Researcher: The target is a GNAT acetyltransferase domain protein from Bacillales: MQYYKLQAEELKELGYLNNEVVFGIDQFIGNPNLFNKGYGTIMVCKFIELIINITDAEIIIVDPEFSNERAIRCYEKCGFTKVKTINNESALLMEFINTEI

The starting binder is a nanobody, numbered sequentially rather than by an antibody scheme: QVQLQESGGGLVAAGGSLRLSCAASGNISSIFSAGWYRQAPGKERELVASITSRGNTYYADSVKGRFTISRDNAKNTVYLAMASLKPEDTAVYYCAARPARRRKEVYPDPERIYYWGQGTQVTVSS

Predicted starting complex, target first:
């Protein structure tokens, strides 16, 4: 998994304030068996902790395919909440809010 | 439910000062991030200033050095101090803010990231 900082144009397009510190993580479509055993959830949660510890992230986002219920549930277990559909309703924007600042 | 209430607008002579307040109420523990927008007649709404959860600030070029955004987390209030006001600052000023969310709660309005106040008029006479 990789992460990246959103630029001002992306922030505006998604509806965030232009100076919010928002990081996206690249979607990781893991082995279905690992998700079934909870490895995907553990990996995502650990990756969020890493981002929070090494960056100034205020918000972390993901955009799983809207039909990918397993990935959506995995993200929700890690503290992501649903925000809105994007990409002509093909993806779901989800966000994790860093409230420990 | 979160409600935002702006106050502090009014009529002021050019060169004068005003302080706008935006108080958040309802079931809210703190404001996470907030911004002030303005809209003059016939113009699009524009972001004037914003403050993030870490306290980072942004100002539009037209107001840099004259306006200051700040907040008081104990009062769930965001301020816009406006100095050296010009007639072109005349507009309705709107507060937008989002609360810190409780963990795992469903968004009450999934297509709305920010709550908005009803606006307060600022009029700067020449």
């Amino acid at each position: 998994m990789q992460y990246y900082k959103l630029q001002a144009e992306e922030l505006k397009e998604l509806g965030y304030l232009n100076n919010e510190v928002v990081f996206g993580i690249d979607q990781f479509i893991g082995n279905p068996n690992l998700f079934n055993k909870g490895y995907g959830t553990i990996m995502v949660c650990k990756f969020i902790e890493l981002i929070i510890n090494i960056t100034d992230a205020e918000i972390i986002i993901v955009d799983p395919e809207f039909s990918n219920e397993r990935a959506i549930r995995c993200y929700e277990k890690c503290g992501f909440t649903k925000v809105k559909t994007i990409n002509n309703e093909s993806a779901l924007l989800m966000e994790f809010i860093n409230t420990e600042i | 439910q979160v409600q935002l209430q702006e106050s502090g607008g009014g009529l002021v002579a050019a060169g004068g000062s005003l302080r706008l307040s935006c108080a958040a109420s309802g079931n809210i523990s703190s404001i996470f991030s907030a911004g002030w927008y303005r809209q003059a007649p016939g113009k699009e709404r524009e972001l004037v200033a914003s403050i993030t959860s870490r306290g980072n600030t942004y100002y539009a070029d037209s107001v840099k050095g004259r306006f200051t955004i700040s907040r008081d987390n104990a009062k769930n209030t965001v301020y816009l101090a406006m100095a050296s006001l010009k007639p072109e600052d005349t507009a309705v000023y709107y507060c937008a803010a989002r609360p810190a969310r409780r963990r795992k709660e469903v968004y009450p309005d999934p297509e709305r990231i920010y709550y908005w106040g009803q606006g307060t008029q600022v009029t700067v006479s020449s």

Where do they meet?

Modeller: The binder's CDR2 lies against two target loops, around Asn19 and Glu58. CDR1 reaches target Glu20, Ile59 and Ile97, while CDR3 covers Gly15 to Leu17, Val83 and Glu95. Every structure and outcome here is a computer prediction, with no laboratory measurement behind it.

Researcher: With valine in place of Ser53 and leucine in place of Tyr58, both in CDR2, does the binder attach better?

Modeller: No, it is predicted to attach far less well, with no reliable placement. Ser53 hydrogen-bonds to target Glu58, and Tyr58 rests against target Asn18 and Asn19. A hydroxyl and a ring go together, so either loss could matter.

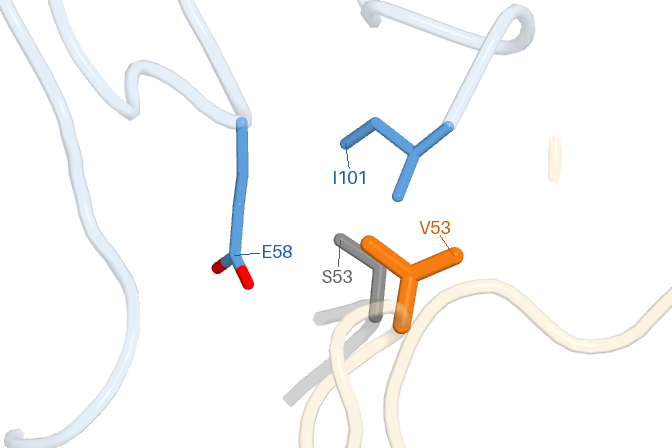
Valine in place of Ser53 near target Glu58 and Ile101, with the old side chain gray, the new orange and target residues blue. Each close-up shows one of several predicted models, with close polar atoms joined by dashes; a bond that most other predictions lack is treated as absent in the text.

Researcher: With tyrosine in place of CDR2's Arg54, does binding go down?

Modeller: Yes, predicted binding falls. Arginine hydrogen-bonds to the backbone of target Asp56 and Ala57, beside acidic Glu58. Tyrosine bonds to Asn98 instead, and binder Ser53 loses its side-chain bond to Glu58. This acidic loop probably prefers a positive hydrogen-bond donor.

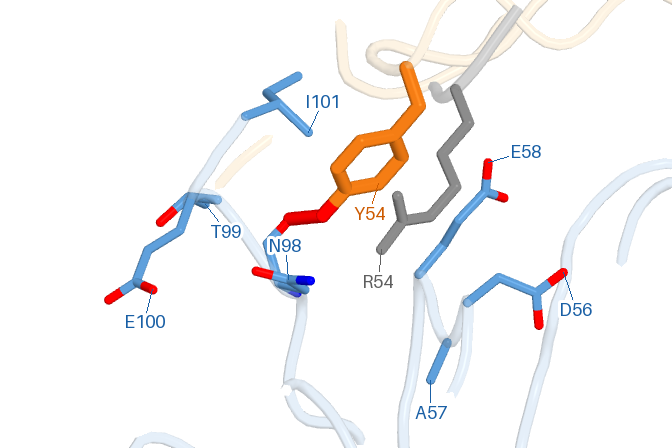
Tyrosine in place of Arg54, with target Asp56, Glu58 and Asn98.

Researcher: Does leucine in place of Arg54 enhance binding?

Modeller: No, it sharply reduces predicted binding and leaves the placement uncertain. Leucine's side chain has neither charge nor donors, which probably explains why it cannot stand in for arginine.

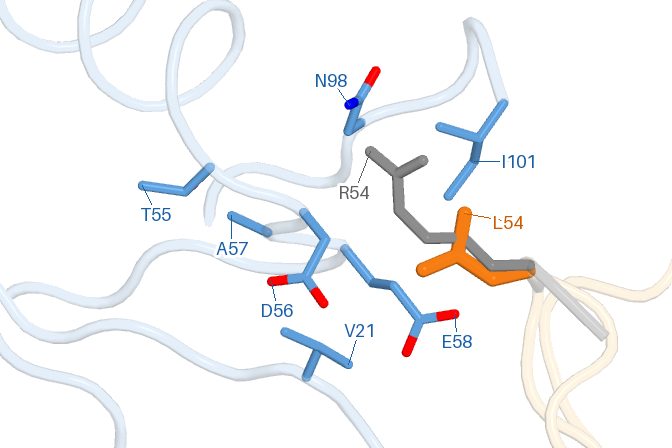
Leucine in place of Arg54, with target Asp56, Ala57 and Glu58.

Researcher: True or false: isoleucine in place of CDR1's Ala34, with lysine in place of Arg54, changes binding very little.

Modeller: False; predicted binding deteriorates greatly, and no dependable complex forms. Ala34 only grazes target Leu17. Lysine keeps the charge but lacks arginine's spread of donors, though the bulkier isoleucine could equally be responsible.

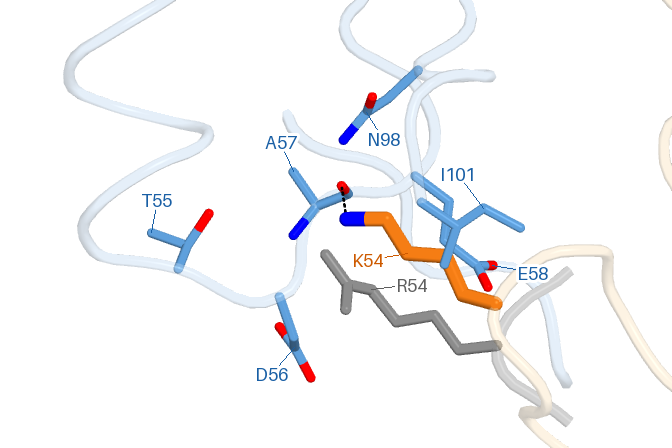
Lysine in place of Arg54, with target Asp56 and Glu58.

Researcher: Is the binder improved by histidine in place of Ala100 and leucine in place of Lys104, in CDR3?

Modeller: It appears not; modelled binding worsens. The originals just brush target Thr99 and Glu76, respectively, and neither newcomer holds a steady contact. Binder Arg98 also leaves target Ile97, but these small shifts explain little.

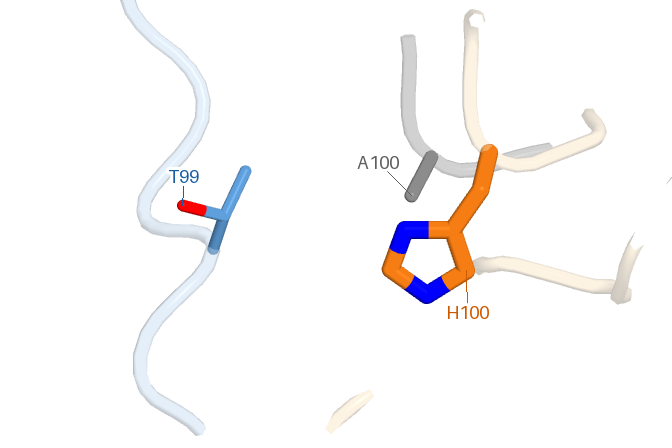
Histidine in place of Ala100, with target Thr99.

Researcher: Does it attach better with serine in place of Ala100 and leucine in place of Ile113, also in CDR3?

Modeller: No, it is expected to attach about as before. Serine stays small and peripheral, and leucine covers target Gly15, Tyr16 and Val83 as isoleucine does. Arg98 leaves Ile97 here too, so that contact seems dispensable.

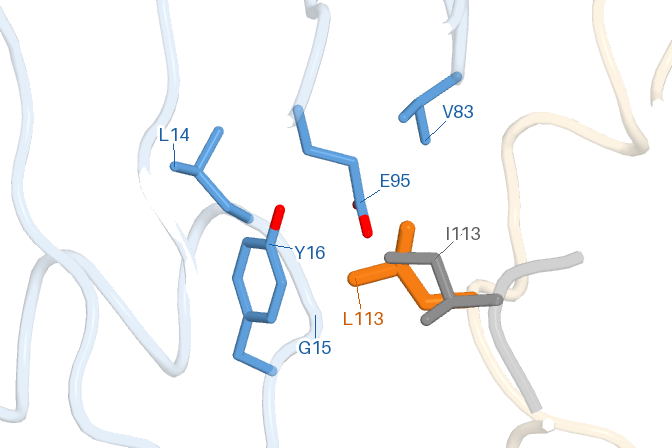
Leucine in place of Ile113, with target Gly15, Tyr16 and Val83.

Researcher: Does binding drop with histidine in place of CDR2's Ile51?

Modeller: Yes, it drops in the prediction. Isoleucine hardly reaches target Leu17, and histidine makes no lasting contact. Binder Phe32 loses target Glu58 and Ile59, while Ser53 takes over Ser33's bond to target Glu20, suggesting an indirect disturbance of the loops.

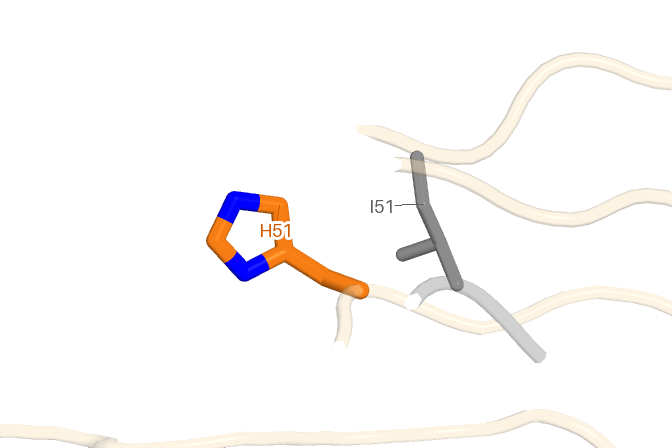
Histidine in place of Ile51, with no target residue close enough to draw.

Researcher: Do isoleucine in place of Arg54 and leucine in place of Ile113 enhance binding?

Modeller: No, computed binding is greatly reduced, without a trustworthy placement. Leu113 is tolerated in the earlier pairing, so suspicion falls on losing arginine's bonds to the acidic loop.

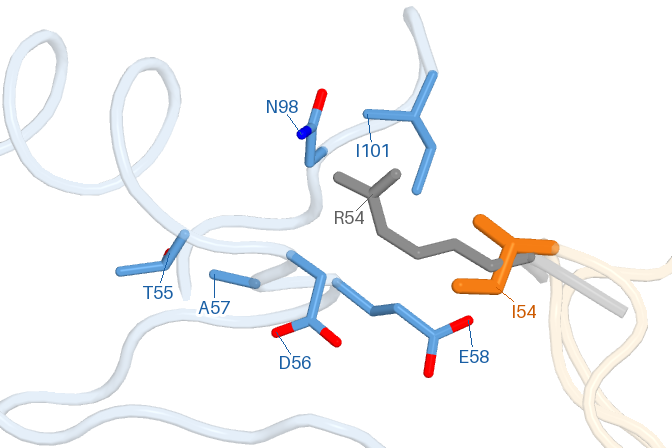
Isoleucine in place of Arg54, with target Asp56, Ala57 and Glu58.

Researcher: True or false: tyrosine in place of CDR1's Phe32 makes little difference.

Modeller: False; modelled binding deteriorates severely, and the binder finds no clear position. Phenylalanine nestles against target Glu58, Ile59 and Ile97. That largely greasy patch may have no room or partner for an added hydroxyl.

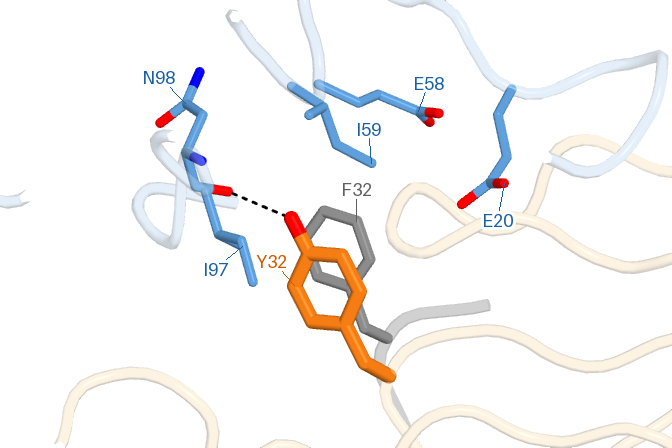
Tyrosine in place of Phe32, with target Glu58, Ile59 and Ile97.

Researcher: Do alanine in place of CDR1's Ser33 and asparagine in place of CDR3's Tyr107 improve the binder?

Modeller: It appears not; predicted binding is far worse and the arrangement unresolved. Alanine cannot make serine's hydrogen bond to target Glu20. Tyr107 merely skims target Lys82 but might support its own loop, so the blame is uncertain.

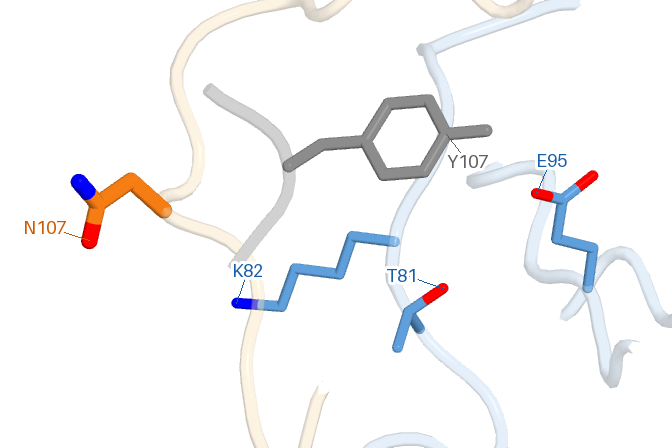
Asparagine in place of Tyr107, overlaid on the earlier pose, with target Thr81, Lys82 and Glu95.

Researcher: Does it attach better with methionine in place of Ile51 and arginine in place of Tyr58?

Modeller: No, it is predicted to attach much less well, with no convincing fit. Arginine removes the ring lying on target Asn18 and Asn19, while methionine alters a residue that scarcely meets the target. Their effects cannot be separated.

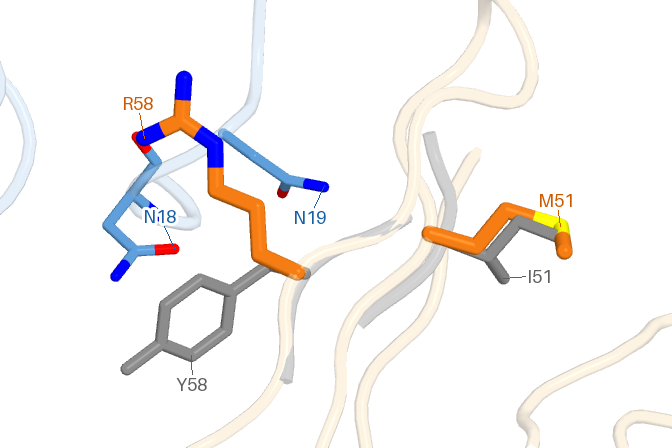
Arginine in place of Tyr58 and methionine in place of Ile51, overlaid on the earlier pose, with target Asn18 and Asn19.

Researcher: With asparagine in place of CDR2's Thr52 and tryptophan in place of Tyr58, does binding go down?

Modeller: No, predicted binding goes up instead, and this becomes the current lead. Asn52 keeps threonine's hydrogen bond to target Glu58 and adds one to the backbone of Asn19. Trp58 offers Asn18 and Asn19 a broader ring. Binder Ser50 gains bonds to both asparagines, and framework Leu47 meets target Leu17. The credit belongs to the pair.

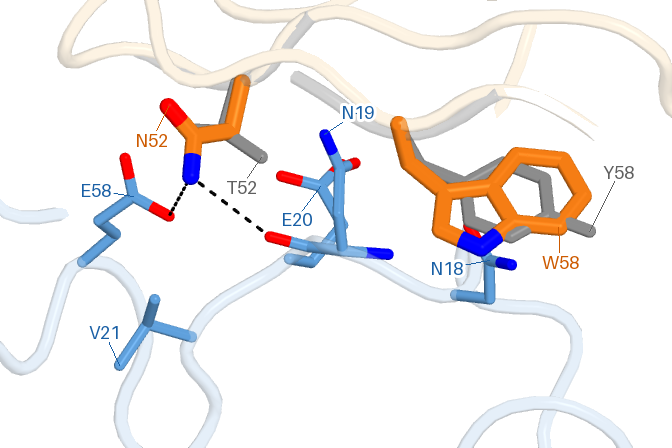
Asparagine in place of Thr52 and tryptophan in place of Tyr58, with target Asn18, Asn19 and Glu58.

Researcher: Does aspartate in place of CDR3's Pro110 enhance binding over the current lead?

Modeller: Yes, it enhances modelled binding and is carried forward. Proline grazes target Lys84 and aspartate only grazes Val83, but neighbouring binder Glu111 now settles against Lys84. A freer backbone or extra negative charge near that lysine may help.

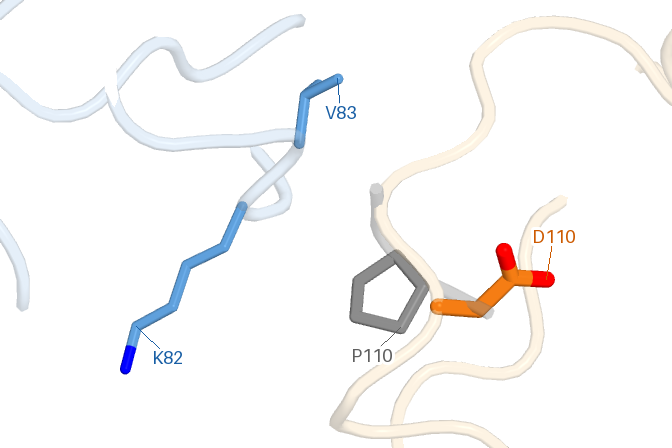
Aspartate in place of Pro110, with target Lys82 and Val83.

Researcher: True or false: valine in place of Ala100 changes binding very little.

Modeller: False; computed binding deteriorates. Valine presses on target Thr99, which alanine only brushes, but binder Ile113 loses target Gly15. Extra bulk may displace CDR3, consistent with the histidine and serine trials.

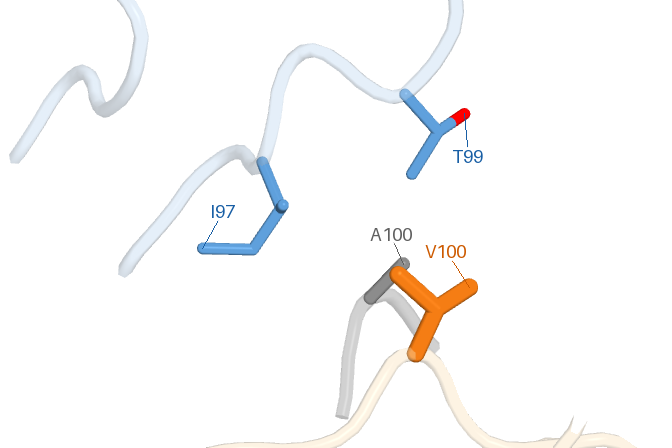
Valine in place of Ala100, with target Ile97 and Thr99.

Researcher: Is the current lead improved by aspartate in place of Glu111?

Modeller: It appears not; predicted binding is about the same, so glutamate stays. The shorter acid still lies against target Lys84, suggesting that length matters little here.

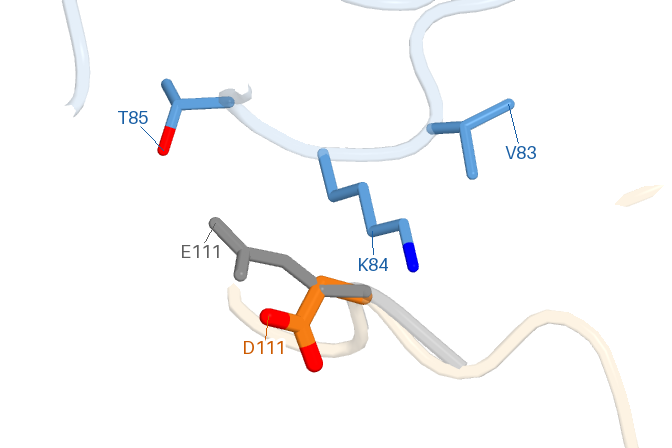
Aspartate in place of Glu111, with target Val83, Lys84 and Thr85.

Researcher: Does it attach better with tyrosine in place of Trp58 and glutamine in place of Asp110?

Modeller: No, it is expected to attach less well. Tyrosine still covers target Asn18 and Asn19, but binder Ser50 loses its bond to Asn18. Glutamine only skims the target, and Glu111 leaves Lys84. Contacts gained in both earlier advances are lost, so either replacement could contribute.

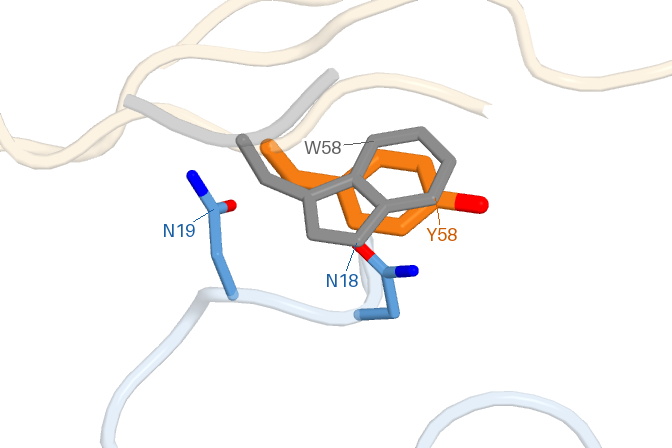
Tyrosine in place of Trp58, with target Asn18 and Asn19.

Researcher: Does binding fall with lysine in place of Phe32 and aspartate in place of Glu111?

Modeller: Yes, modelled binding falls. Lysine abandons the Ile59 and Ile97 patch and bonds to the backbone of target Ile101. Binder Arg98 switches its salt bridge from Glu95 to Glu20, and Asp111 has only a faint hold on Lys84. Since Asp111 alone is neutral, losing the hydrophobic ring is the likelier cause.

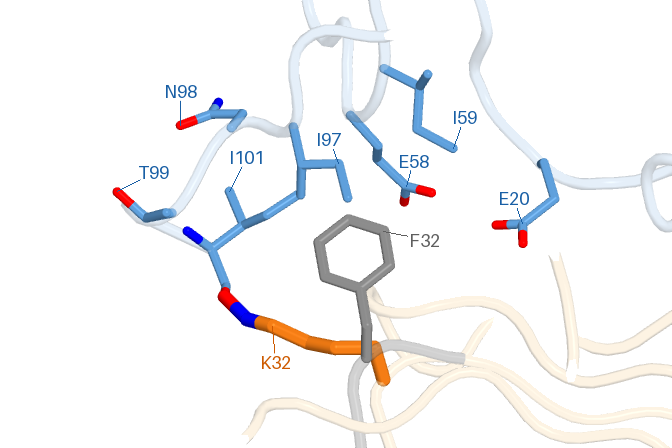
Lysine in place of Phe32, with target Ile59, Ile97 and Ile101.

Researcher: Do tryptophan in place of Ile113 and asparagine in place of CDR3's Tyr114 enhance binding?

Modeller: No, they reduce predicted binding drastically, leaving no credible placement. Tyr114 lies against target Tyr16 and Leu17 and hydrogen-bonds to Glu20 and the Leu17 backbone. Asparagine may be too short for this, or tryptophan may crowd Gly15 and Val83.

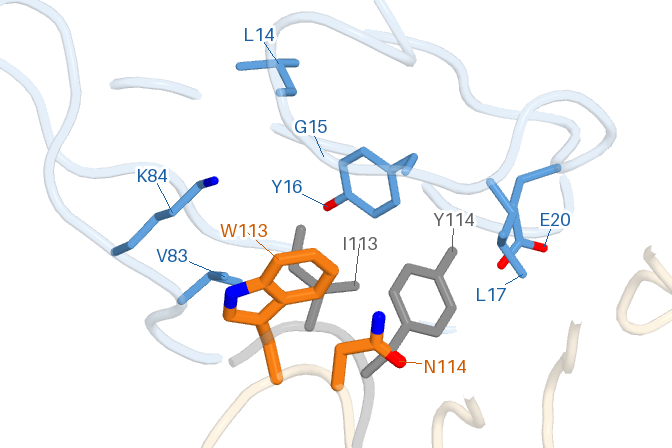
Tryptophan in place of Ile113 and asparagine in place of Tyr114, overlaid on the earlier pose, with target Tyr16, Leu17, Glu20 and Val83.

Researcher: Which design is best overall?

Modeller: The one carrying Asn52, Trp58 and Asp110, with a confidently modelled interface and far better predicted binding than the start: QVQLQESGGGLVAAGGSLRLSCAASGNISSIFSAGWYRQAPGKERELVASINSRGNTWYADSVKGRFTISRDNAKNTVYLAMASLKPEDTAVYYCAARPARRRKEVYPDDERIYYWGQGTQVTVSS

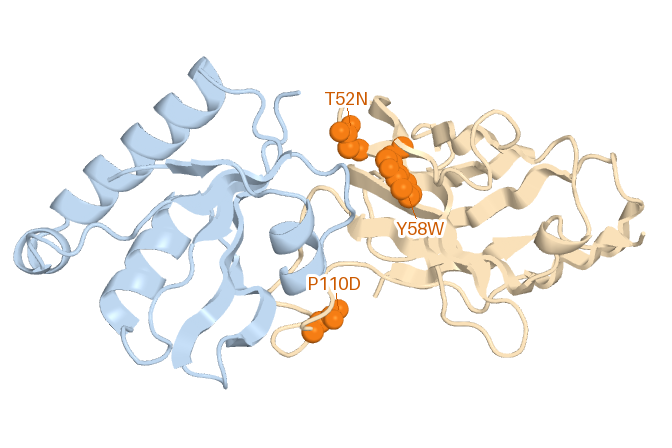
The final complex, with the target pale blue, the binder pale orange and the changed side chains as orange spheres.

Researcher: What does this target want from a binder?

Modeller: The predictions favor hydrogen-bond donors around target Glu58: binder Asn52, Ser53 and especially Arg54, which forms a salt bridge with it in the final design. Along the target's Leu17 to Glu20 loop, they favor serines at binder positions 33 and 50 and aromatic rings at 58 and 114, with Trp58 accompanying Asn52. Hydrophobic contact comes from Phe32 against target Ile59 and Ile97, and isoleucine or leucine at 113. Binder Arg98 pairs with target Glu95, and acids at 110 and 111 suit the region near target Lys84.

They disfavor replacing Arg54, putting polar groups at 32, histidine at 51 or bulk at 100. Stripping the rings from 58 and 114 or the hydroxyls from 33 and 53 also looks risky, though that evidence comes only from paired replacements.